The target was the bacterial large ribosomal subunit protein bL21.

Target sequence: MAKFAIIKTGGKQYIVTPGMKLKIEKITPPKEGGLINFGEILAVGDNEEAKIEFGKPFLNGRKVSAELVSEGRGKKVTITRFHSKTRYHKKKGHRQPFSEVLIKDIA

Starting nanobody, numbered sequentially along the chain: QLQLVESGGGLVQAGGSMRLSCAASGSVDNYLVGWHRQAPGKQRELVAAIKGRGAGADDSVKGRFTISRDNTKNTVYLQMNSLKVEDTAVYYCARYSYEDNSPAYWGQGTQVTVSS

Modelled complex:
Amino acid sequence: MAKFAIIKTGGKQYIVTPGMKLKIEKITPPKEGGLINFGEILAVGDNEEAKIEFGKPFLNGRKVSAELVSEGRGKKVTITRFHSKTRYHKKKGHRQPFSEVLIKDIA
Amino acid sequence: QLQLVESGGGLVQAGGSMRLSCAASGSVDNYLVGWHRQAPGKQRELVAAIKGRGAGADDSVKGRFTISRDNTKNTVYLQMNSLKVEDTAVYYCARYSYEDNSPAYWGQGTQVTVSS
Repeated sequence: MAKFAIIKTGGKQYIVTPGMKLKIEKITPPKEGGLINFGEILAVGDNEEAKIEFGKPFLNGRKVSAELVSEGRGKKVTITRFHSKTRYHKKKGHRQPFSEVLIKDIA
Repeated sequence: QLQLVESGGGLVQAGGSMRLSCAASGSVDNYLVGWHRQAPGKQRELVAAIKGRGAGADDSVKGRFTISRDNTKNTVYLQMNSLKVEDTAVYYCARYSYEDNSPAYWGQGTQVTVSS
């Protein structure tokens, strides 16, 4: 399959293809043996097609399914806080929880 | 480090046309490049994308926006026709990274203001 999709989950967008593993914002795991179904699909394309199909904003007739592979915490992310009018800067380390998923199908 | 610079924004009357450019410091071929916009008080939204031979735009712009790419200049364009007041926004280009499959590289944005 040459299809790809642009999905939105956890406030972030990802390009995905069948068979791909990727780390996304942590999601609630499905019940035993269940597939993850991404509900917010912005676009679907095919590497052999000239057109990328977009939703309004989501493609309700498309399906992107995945399996949960693992969970963990990501790399440390530096957060800079800025207090207006003071030049005060405060950097904090933060490790973002993630879910690693295997994309099964884009239909 | 990839850098993206948007240009071409400004003030335009409703019904008019405008072309935005996104000049990249590196290759944009075979990457997903998107145009996003953020209207005042709203979340940033994807409005058009190009990857390889494939291109498309959000249905809300109803064929008024066309995305294209010139690989020799590492530049992605957004042609905007029949502009409406609701198209007023800051327009950003972004290239997705292969490392995390997300839009990791962003330009500074260019303001588009459509007046009635």

Nothing was measured in a lab: the structures were computed, and each effect was judged from the predicted interface.

## Variant 1: positions 54 and 103

Relative to the starting nanobody, p.Gly54Leu in CDR2 and p.Pro103Leu in CDR3 strengthened the predicted association with the target. Where glycine had only skimmed the surface, Leu54 settled against target Phe4, Gly45, Ala50, Lys51 and Ile52. Leu103 kept proline's contact with target Gln13 and added a backbone hydrogen bond to it, plausibly because leucine has the amide hydrogen that proline lacks. These gains apparently outweighed the hydrogen bonds lost by binder Lys51 and Ala55. Both substitutions were carried forward, their separate contributions unknown.

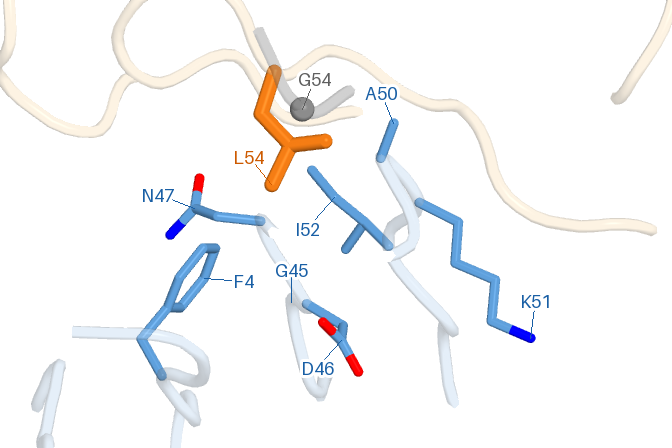
The p.Gly54Leu site, with the old residue gray, the new one orange and target residues, including Phe4, Ala50 and Ile52, blue. In every panel, a dashed line is a polar contact in that particular model; some don't hold up in repeat predictions, and the text doesn't count them.

## Variant 2: positions 55, 96, 101 and 102

Combining p.Ala55Phe in CDR2 with p.Tyr96Val, p.Asn101Ile and p.Ser102Val in CDR3 meant a large predicted loss in complex formation. Binder Tyr96 had covered target Ile6 and Gln13 through Ile15, while binder Asn101 and Ser102 had touched target Ile15 and Tyr14, respectively. The variant could not be placed reliably, so disruption of that patch was only a possible cause.

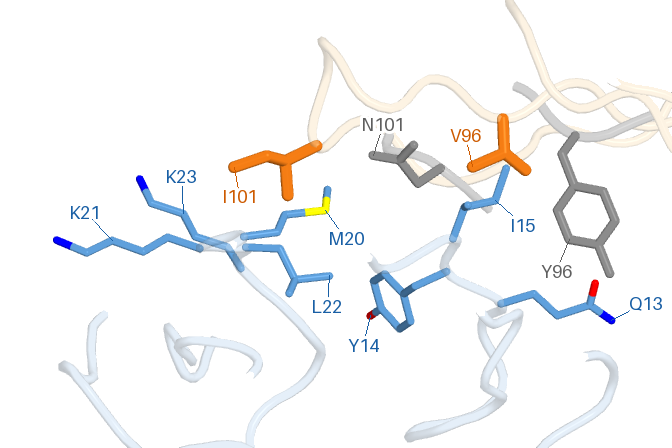
The p.Tyr96Val and p.Asn101Ile sites beside target Gln13 to Ile15 and Met20 to Lys23.

## Variant 3: position 96

The prediction for p.Tyr96Gln was stronger binding, making this the best design so far. Gln96 retained only target Ile15 among tyrosine's partners and gave up the hydrogen bond to target Gln13. Elsewhere, binder Leu103 reached target Ile15, and binder Leu54 traded target Phe4 for Asp46. These contacts did not readily explain the improvement.

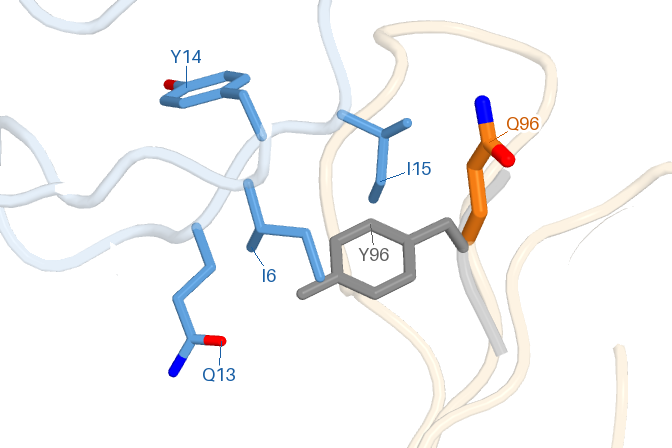
The p.Tyr96Gln site with target Ile6, Gln13, Tyr14 and Ile15.

## Variant 4: position 32

Against the best design so far, p.Leu32Phe in CDR1 likely tied on predicted binding. Phenylalanine touched the same target residues as leucine: Phe4, Ile6 and Ile15. That hydrophobic patch seemed to accept either side chain without rewarding the larger ring, and Leu32 stayed.

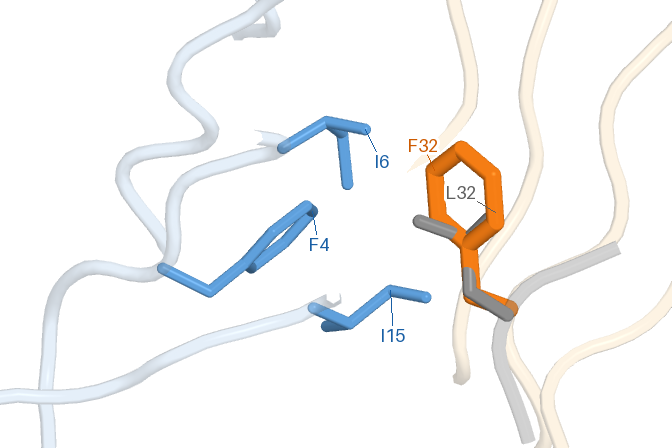
The p.Leu32Phe site with target Phe4, Ile6 and Ile15.

## Variant 5: positions 49, 58, 100 and 103

Together, p.Ala49Gly and p.Asp58Tyr in CDR2 and p.Asp100Leu and p.Leu103Ile in CDR3 greatly weakened the modelled association. Binder Ala49 and Asp58 had rested on target Phe54, with the aspartate also forming a salt bridge to target Lys56. Binder Leu103 had engaged target Gln13 and Ile15, whereas binder Asp100 had been peripheral. Removing the methyl group at 49 or the charge at 58 could have hurt, but no trustworthy complex emerged to check this against.

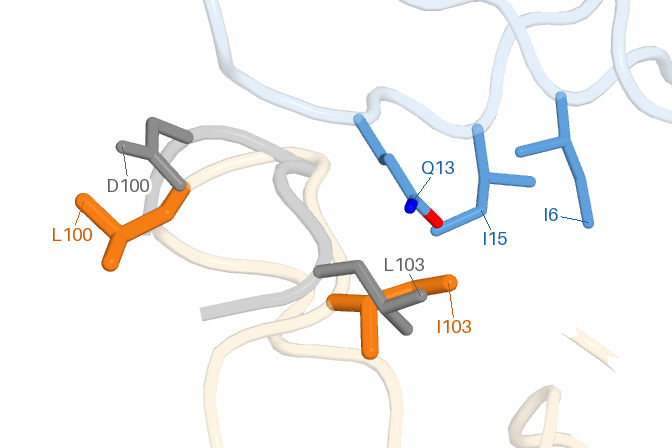
The p.Leu103Ile and p.Asp100Leu sites with target Ile6, Gln13 and Ile15.

## Variant 6: positions 29, 96, 98 and 102

For p.Asp29Ser in CDR1 with p.Gln96Tyr, p.Tyr98Pro and p.Ser102Gly in CDR3, the computed consequence was a gain in complex formation. The restored Tyr96 again lay across target Ile6, Gln13, Tyr14 and Ile15, hydrogen bonding to the glutamine. Pro98 reached target Ile15, where Tyr98 had lacked a consistent partner, and position 29 remained off the interface.

Gly102 gave up serine's contact with target Tyr14 and took over the backbone hydrogen bond to target Ile15 from binder Asn101, which now bonded to the backbone of target Lys23. Glycine's flexibility may have allowed this shift, although no substitution was isolated. All four were carried forward.

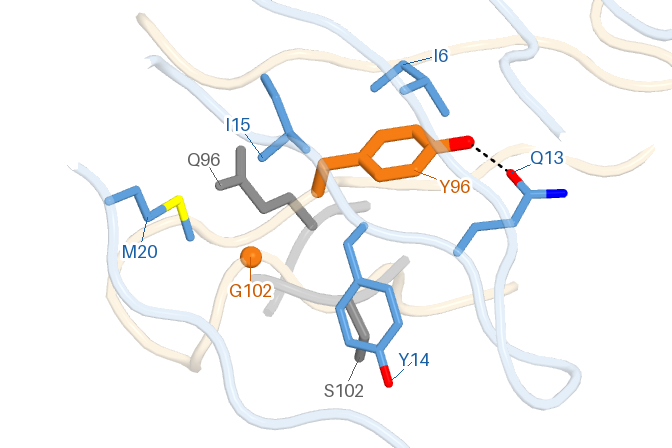
The p.Gln96Tyr and p.Ser102Gly sites with target Ile6, Gln13, Tyr14, Ile15 and Met20.

## Variant 7: position 96

On this new background, p.Tyr96Asn was predicted to make binding weaker. Asn96 touched only target Ile15, while binder Pro98 lost that residue and binder Asn101 lost target Lys23. Losing the ring seemed an incomplete explanation, since glutamine had improved on tyrosine earlier. Asparagine's shorter reach or the altered loop around it may have made the difference.

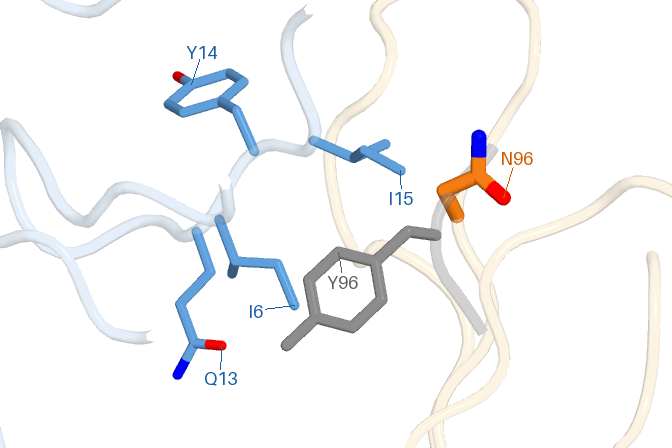
The p.Tyr96Asn site with target Ile6, Gln13, Tyr14 and Ile15.

## Variant 8: position 101

Set against the best design so far, p.Asn101Gln likely drew level on predicted binding and was not kept. The longer amide preserved the hydrogen bond to the backbone of target Lys23 while leaning on neighbouring Leu22 instead. Either amide apparently could serve here.

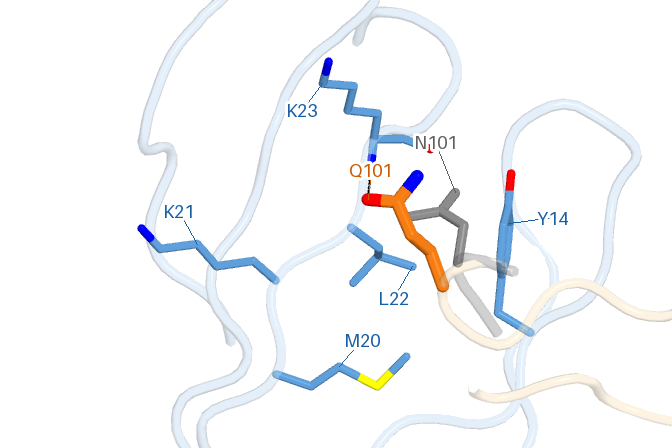
The p.Asn101Gln site with target Tyr14 and Met20 to Lys23.

## Variant 9: positions 54, 57, 96 and 97

Relative to the best design so far, p.Leu54Ile and p.Ala57Leu in CDR2 with p.Tyr96Ala and p.Ser97Lys in CDR3 sharply weakened the predicted association. Binder Leu54 had sat against target Phe4 and Ala50 through Ile52, and binder Tyr96 against the patch around target Ile15. The other two positions had made little or no contact. Reshaping the leucine and truncating the tyrosine were plausible causes, but the new binding geometry was too uncertain to interpret.

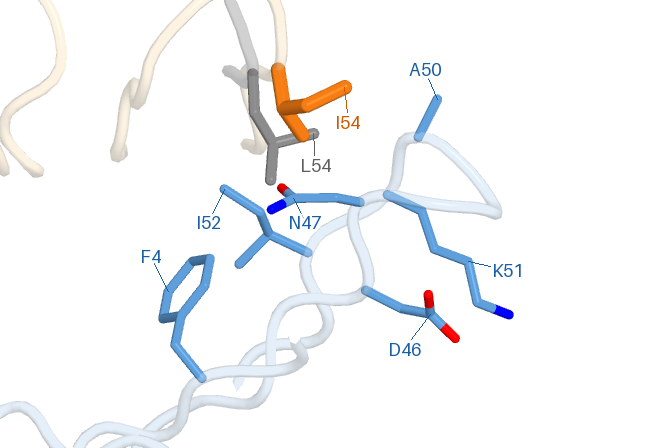
The p.Leu54Ile site with target residues including Phe4, Ala50, Lys51 and Ile52.

## Variant 10: position 97

Introducing p.Ser97Asn made no appreciable difference to predicted complex formation. Serine had no stable partner, and asparagine merely brushed target Ile15, consistent with a mild polar swap at the edge of the interface. Ser97 stayed.

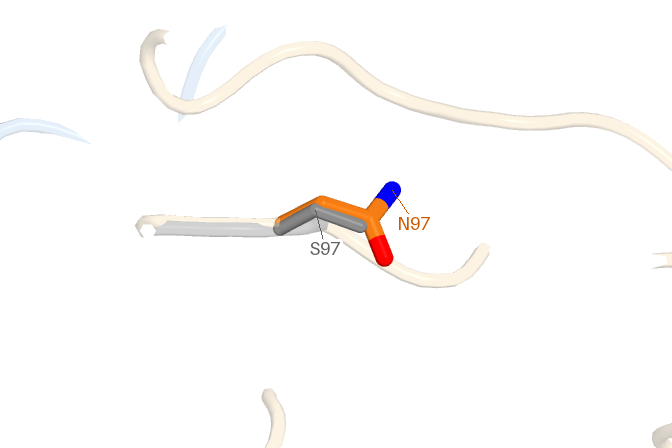
The p.Ser97Asn site, with no target residue near enough to be drawn.

## Variant 11: position 98

With p.Pro98Ile, binding was expected to be about the same. Isoleucine kept the contact with target Ile15 and extended to target Met20, without evident benefit. Proline's rigid ring therefore seemed dispensable, though Pro98 was retained.

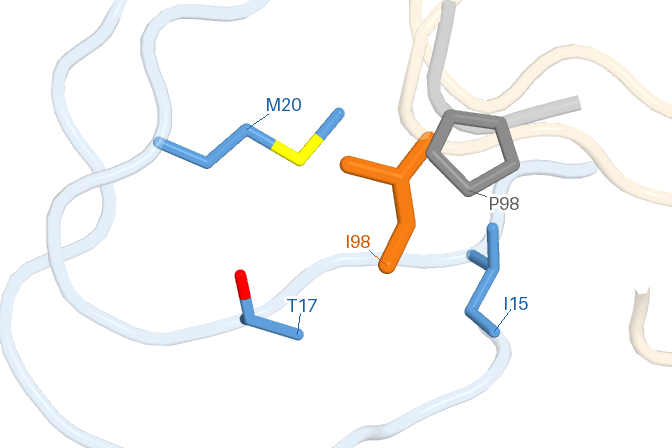
The p.Pro98Ile site with target Ile15, Thr17 and Met20.

## Variant 12: positions 101 and 102

Against the best design so far, p.Asn101Gln with p.Gly102Ala likely lost on predicted binding. Ala102 lay against target Tyr14, and the backbone hydrogen bond to target Ile15 moved back to binder position 101. Binder Leu32 and Lys51 also lost touch with target Ile15. Because p.Asn101Gln alone had been neutral, the alanine was the probable cause, its methyl group perhaps pushing the loop out of register.

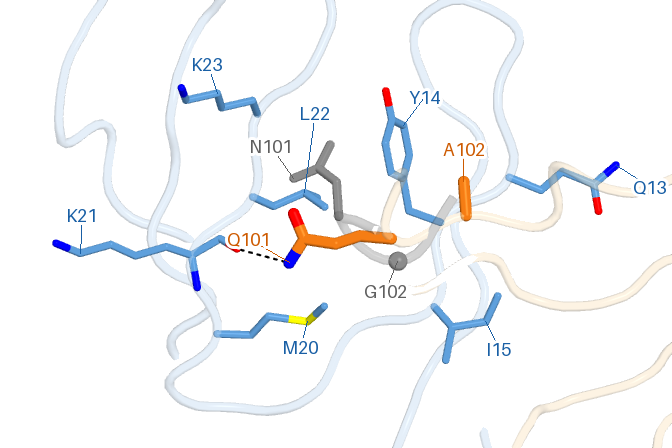
The p.Asn101Gln and p.Gly102Ala sites with target Gln13 to Ile15 and Met20 to Lys23.

## Variant 13: position 56

In CDR2, p.Gly56Ser left the modelled association essentially unaltered. Serine sat more closely against target Ile52 and Phe54 than glycine had, while binder Lys51 exchanged its contact with target Ile15 for a hydrogen bond to target Asn47. These small changes may have cancelled out, and Gly56 stayed.

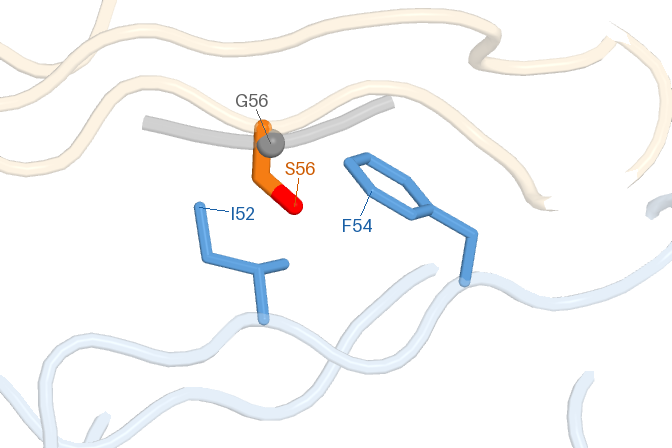
The p.Gly56Ser site with target Ile52 and Phe54.

## Variant 14: positions 97 and 103

Pairing p.Ser97Asp with p.Leu103Phe brought a large computed loss in complex formation. Binder Leu103 had been lying against target Lys12 and Tyr14, while binder Ser97 had no lasting contact. Either the bulkier ring or the new negative charge might have disturbed CDR3, but the prediction gave no dependable arrangement of the chains.

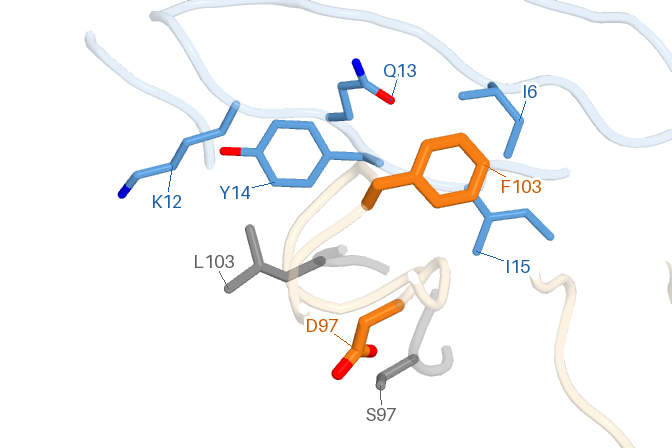
The p.Leu103Phe and p.Ser97Asp variant laid onto the earlier design's pose, with target Ile6 and Lys12 to Ile15.

## Variant 15: positions 54, 56, 98 and 101

The set of p.Leu54Gly, p.Gly56Asn, p.Pro98Leu and p.Asn101Asp was predicted to make binding weaker. Gly54 surrendered leucine's packing and only grazed target Ala50, and Asp101 touched target Leu22 but lost the bond to target Lys23. Asn56 gained a hydrogen bond to the backbone of target Ile52, and Leu98 reached target Ile15 and Met20. The losses at 54 and 101 plausibly outweighed these additions.

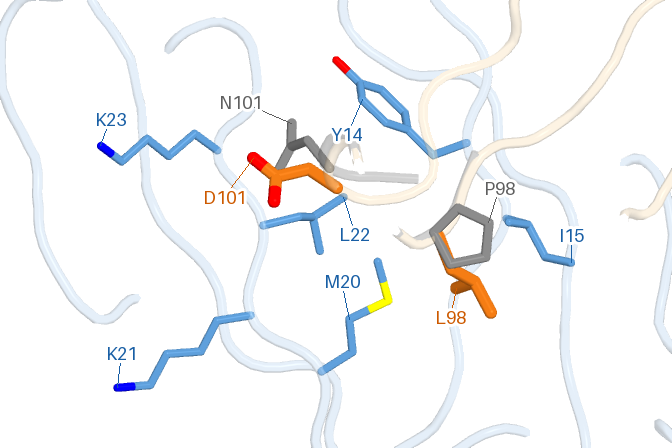
The p.Asn101Asp and p.Pro98Leu sites with target Tyr14, Ile15 and Met20 to Lys23.

## Variant 16: positions 55, 57, 58 and 96

Compared with the best design so far, p.Ala55Val, p.Ala57Val, p.Asp58Leu and p.Tyr96Ser likely lost by a wide margin on predicted binding. Leu58 still touched target Phe54 but could not form the salt bridge to target Lys56, and Ser96 reached only target Ile15. Val55 added a backbone hydrogen bond to target Ile52, while Val57 remained marginal. The missing charge and the much smaller residue at 96 were both reasonable suspects.

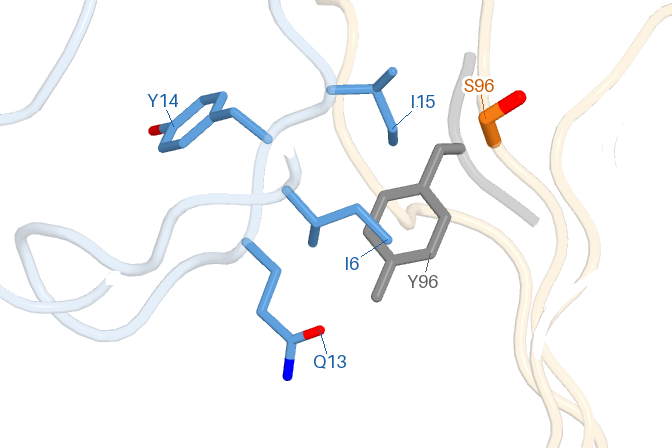
The p.Tyr96Ser site with target Ile6, Gln13, Tyr14 and Ile15.

## Variant 17: positions 56 and 102

Together, p.Gly56Asn and p.Gly102Thr greatly weakened the computed association. Asn56 again bonded to the backbone of target Ile52. Thr102 lay against target Lys12 and Tyr14 and ceded the backbone bond with target Ile15 to binder Asn101, while binder Leu32 and Lys51 lost that isoleucine. The resemblance to p.Gly102Ala suggested that a side chain at 102 displaced the loop, though a cost from Asn56 could not be excluded.

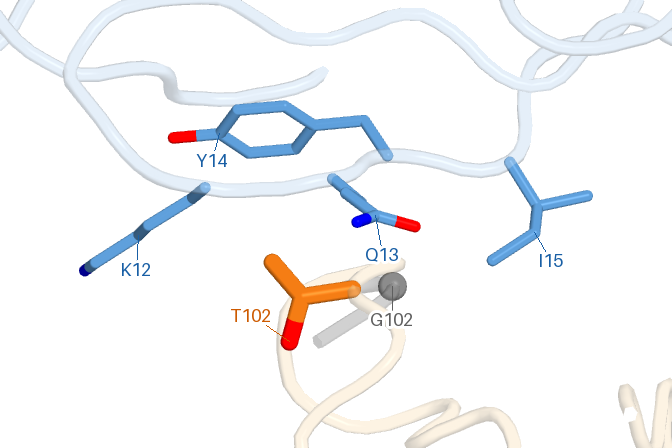
The p.Gly102Thr site with target Lys12 to Ile15, the old binder laid onto the new pose.

## Variant 18: positions 32 and 103

For p.Leu32Asp with p.Leu103Phe, the predicted consequence was a large loss in complex formation. Asp32 kept target Ile15 but lost target Phe4 and Ile6, as might be expected of a charge facing a hydrophobic patch. Phe103 moved onto target Ile6 and Ile15 and made a backbone bond to target Gln13, while binder Tyr96 lost target Ile6 and Gln13. Both the charge and competition between the rings could have contributed.

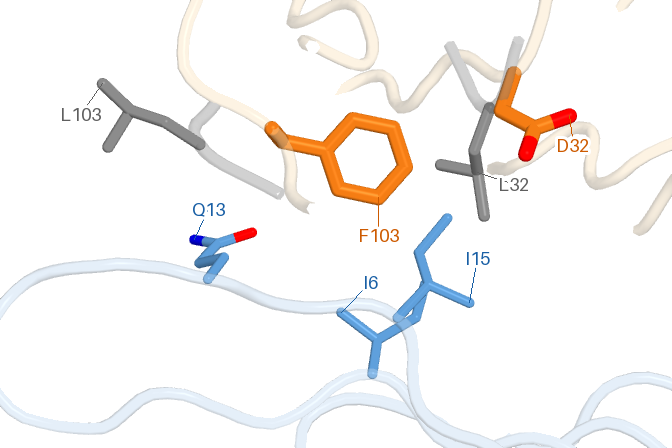
The p.Leu103Phe and p.Leu32Asp sites with target Ile6, Gln13 and Ile15, the old binder laid onto the new pose.

## The resulting design

Variant 6 was the best overall, with a confidently modelled interface and far better predicted binding than the start. It carried p.Asp29Ser, p.Gly54Leu, p.Tyr98Pro, p.Ser102Gly and p.Pro103Leu.

Final sequence: QLQLVESGGGLVQAGGSMRLSCAASGSVSNYLVGWHRQAPGKQRELVAAIKGRLAGADDSVKGRFTISRDNTKNTVYLQMNSLKVEDTAVYYCARYSPEDNGLAYWGQGTQVTVSS

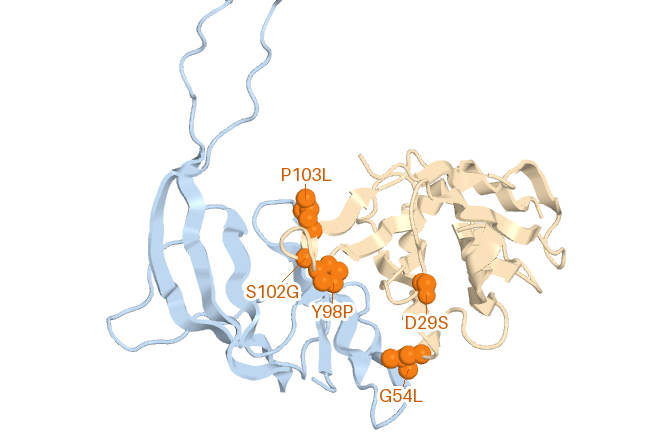
The whole final complex, with the target pale blue, the binder pale orange and side chains that differ from the start as orange spheres.

The predictions favored hydrophobic cover for target Phe4, Ile6 and Ile15, supplied by leucine or phenylalanine at binder position 32, leucine at 54 and tyrosine at 96. The choice at 96 may have depended on context: tyrosine beat asparagine in the final loop, but glutamine beat tyrosine in an earlier one. Along the target strand from Lys12 to Ile15, the favored CDR3 made backbone hydrogen bonds through Gly102 and Ala104, with leucine at 103 and proline or isoleucine at 98. An amide at binder position 101 reached the backbone of target Lys23. Binder Leu46, Ala49 and Asp58 gathered around target Phe54, and the aspartate paired with target Lys56.

The clearest thing to avoid was a side chain at binder position 102. The predictions also disfavored designs with aspartate at 32, phenylalanine at 103, glycine at 54, a small residue at 96 or no acid at 58, though most of that evidence came from combined substitutions. Mild changes at the edges, such as serine at 56 or asparagine at 97, were tolerated but brought no predicted gain.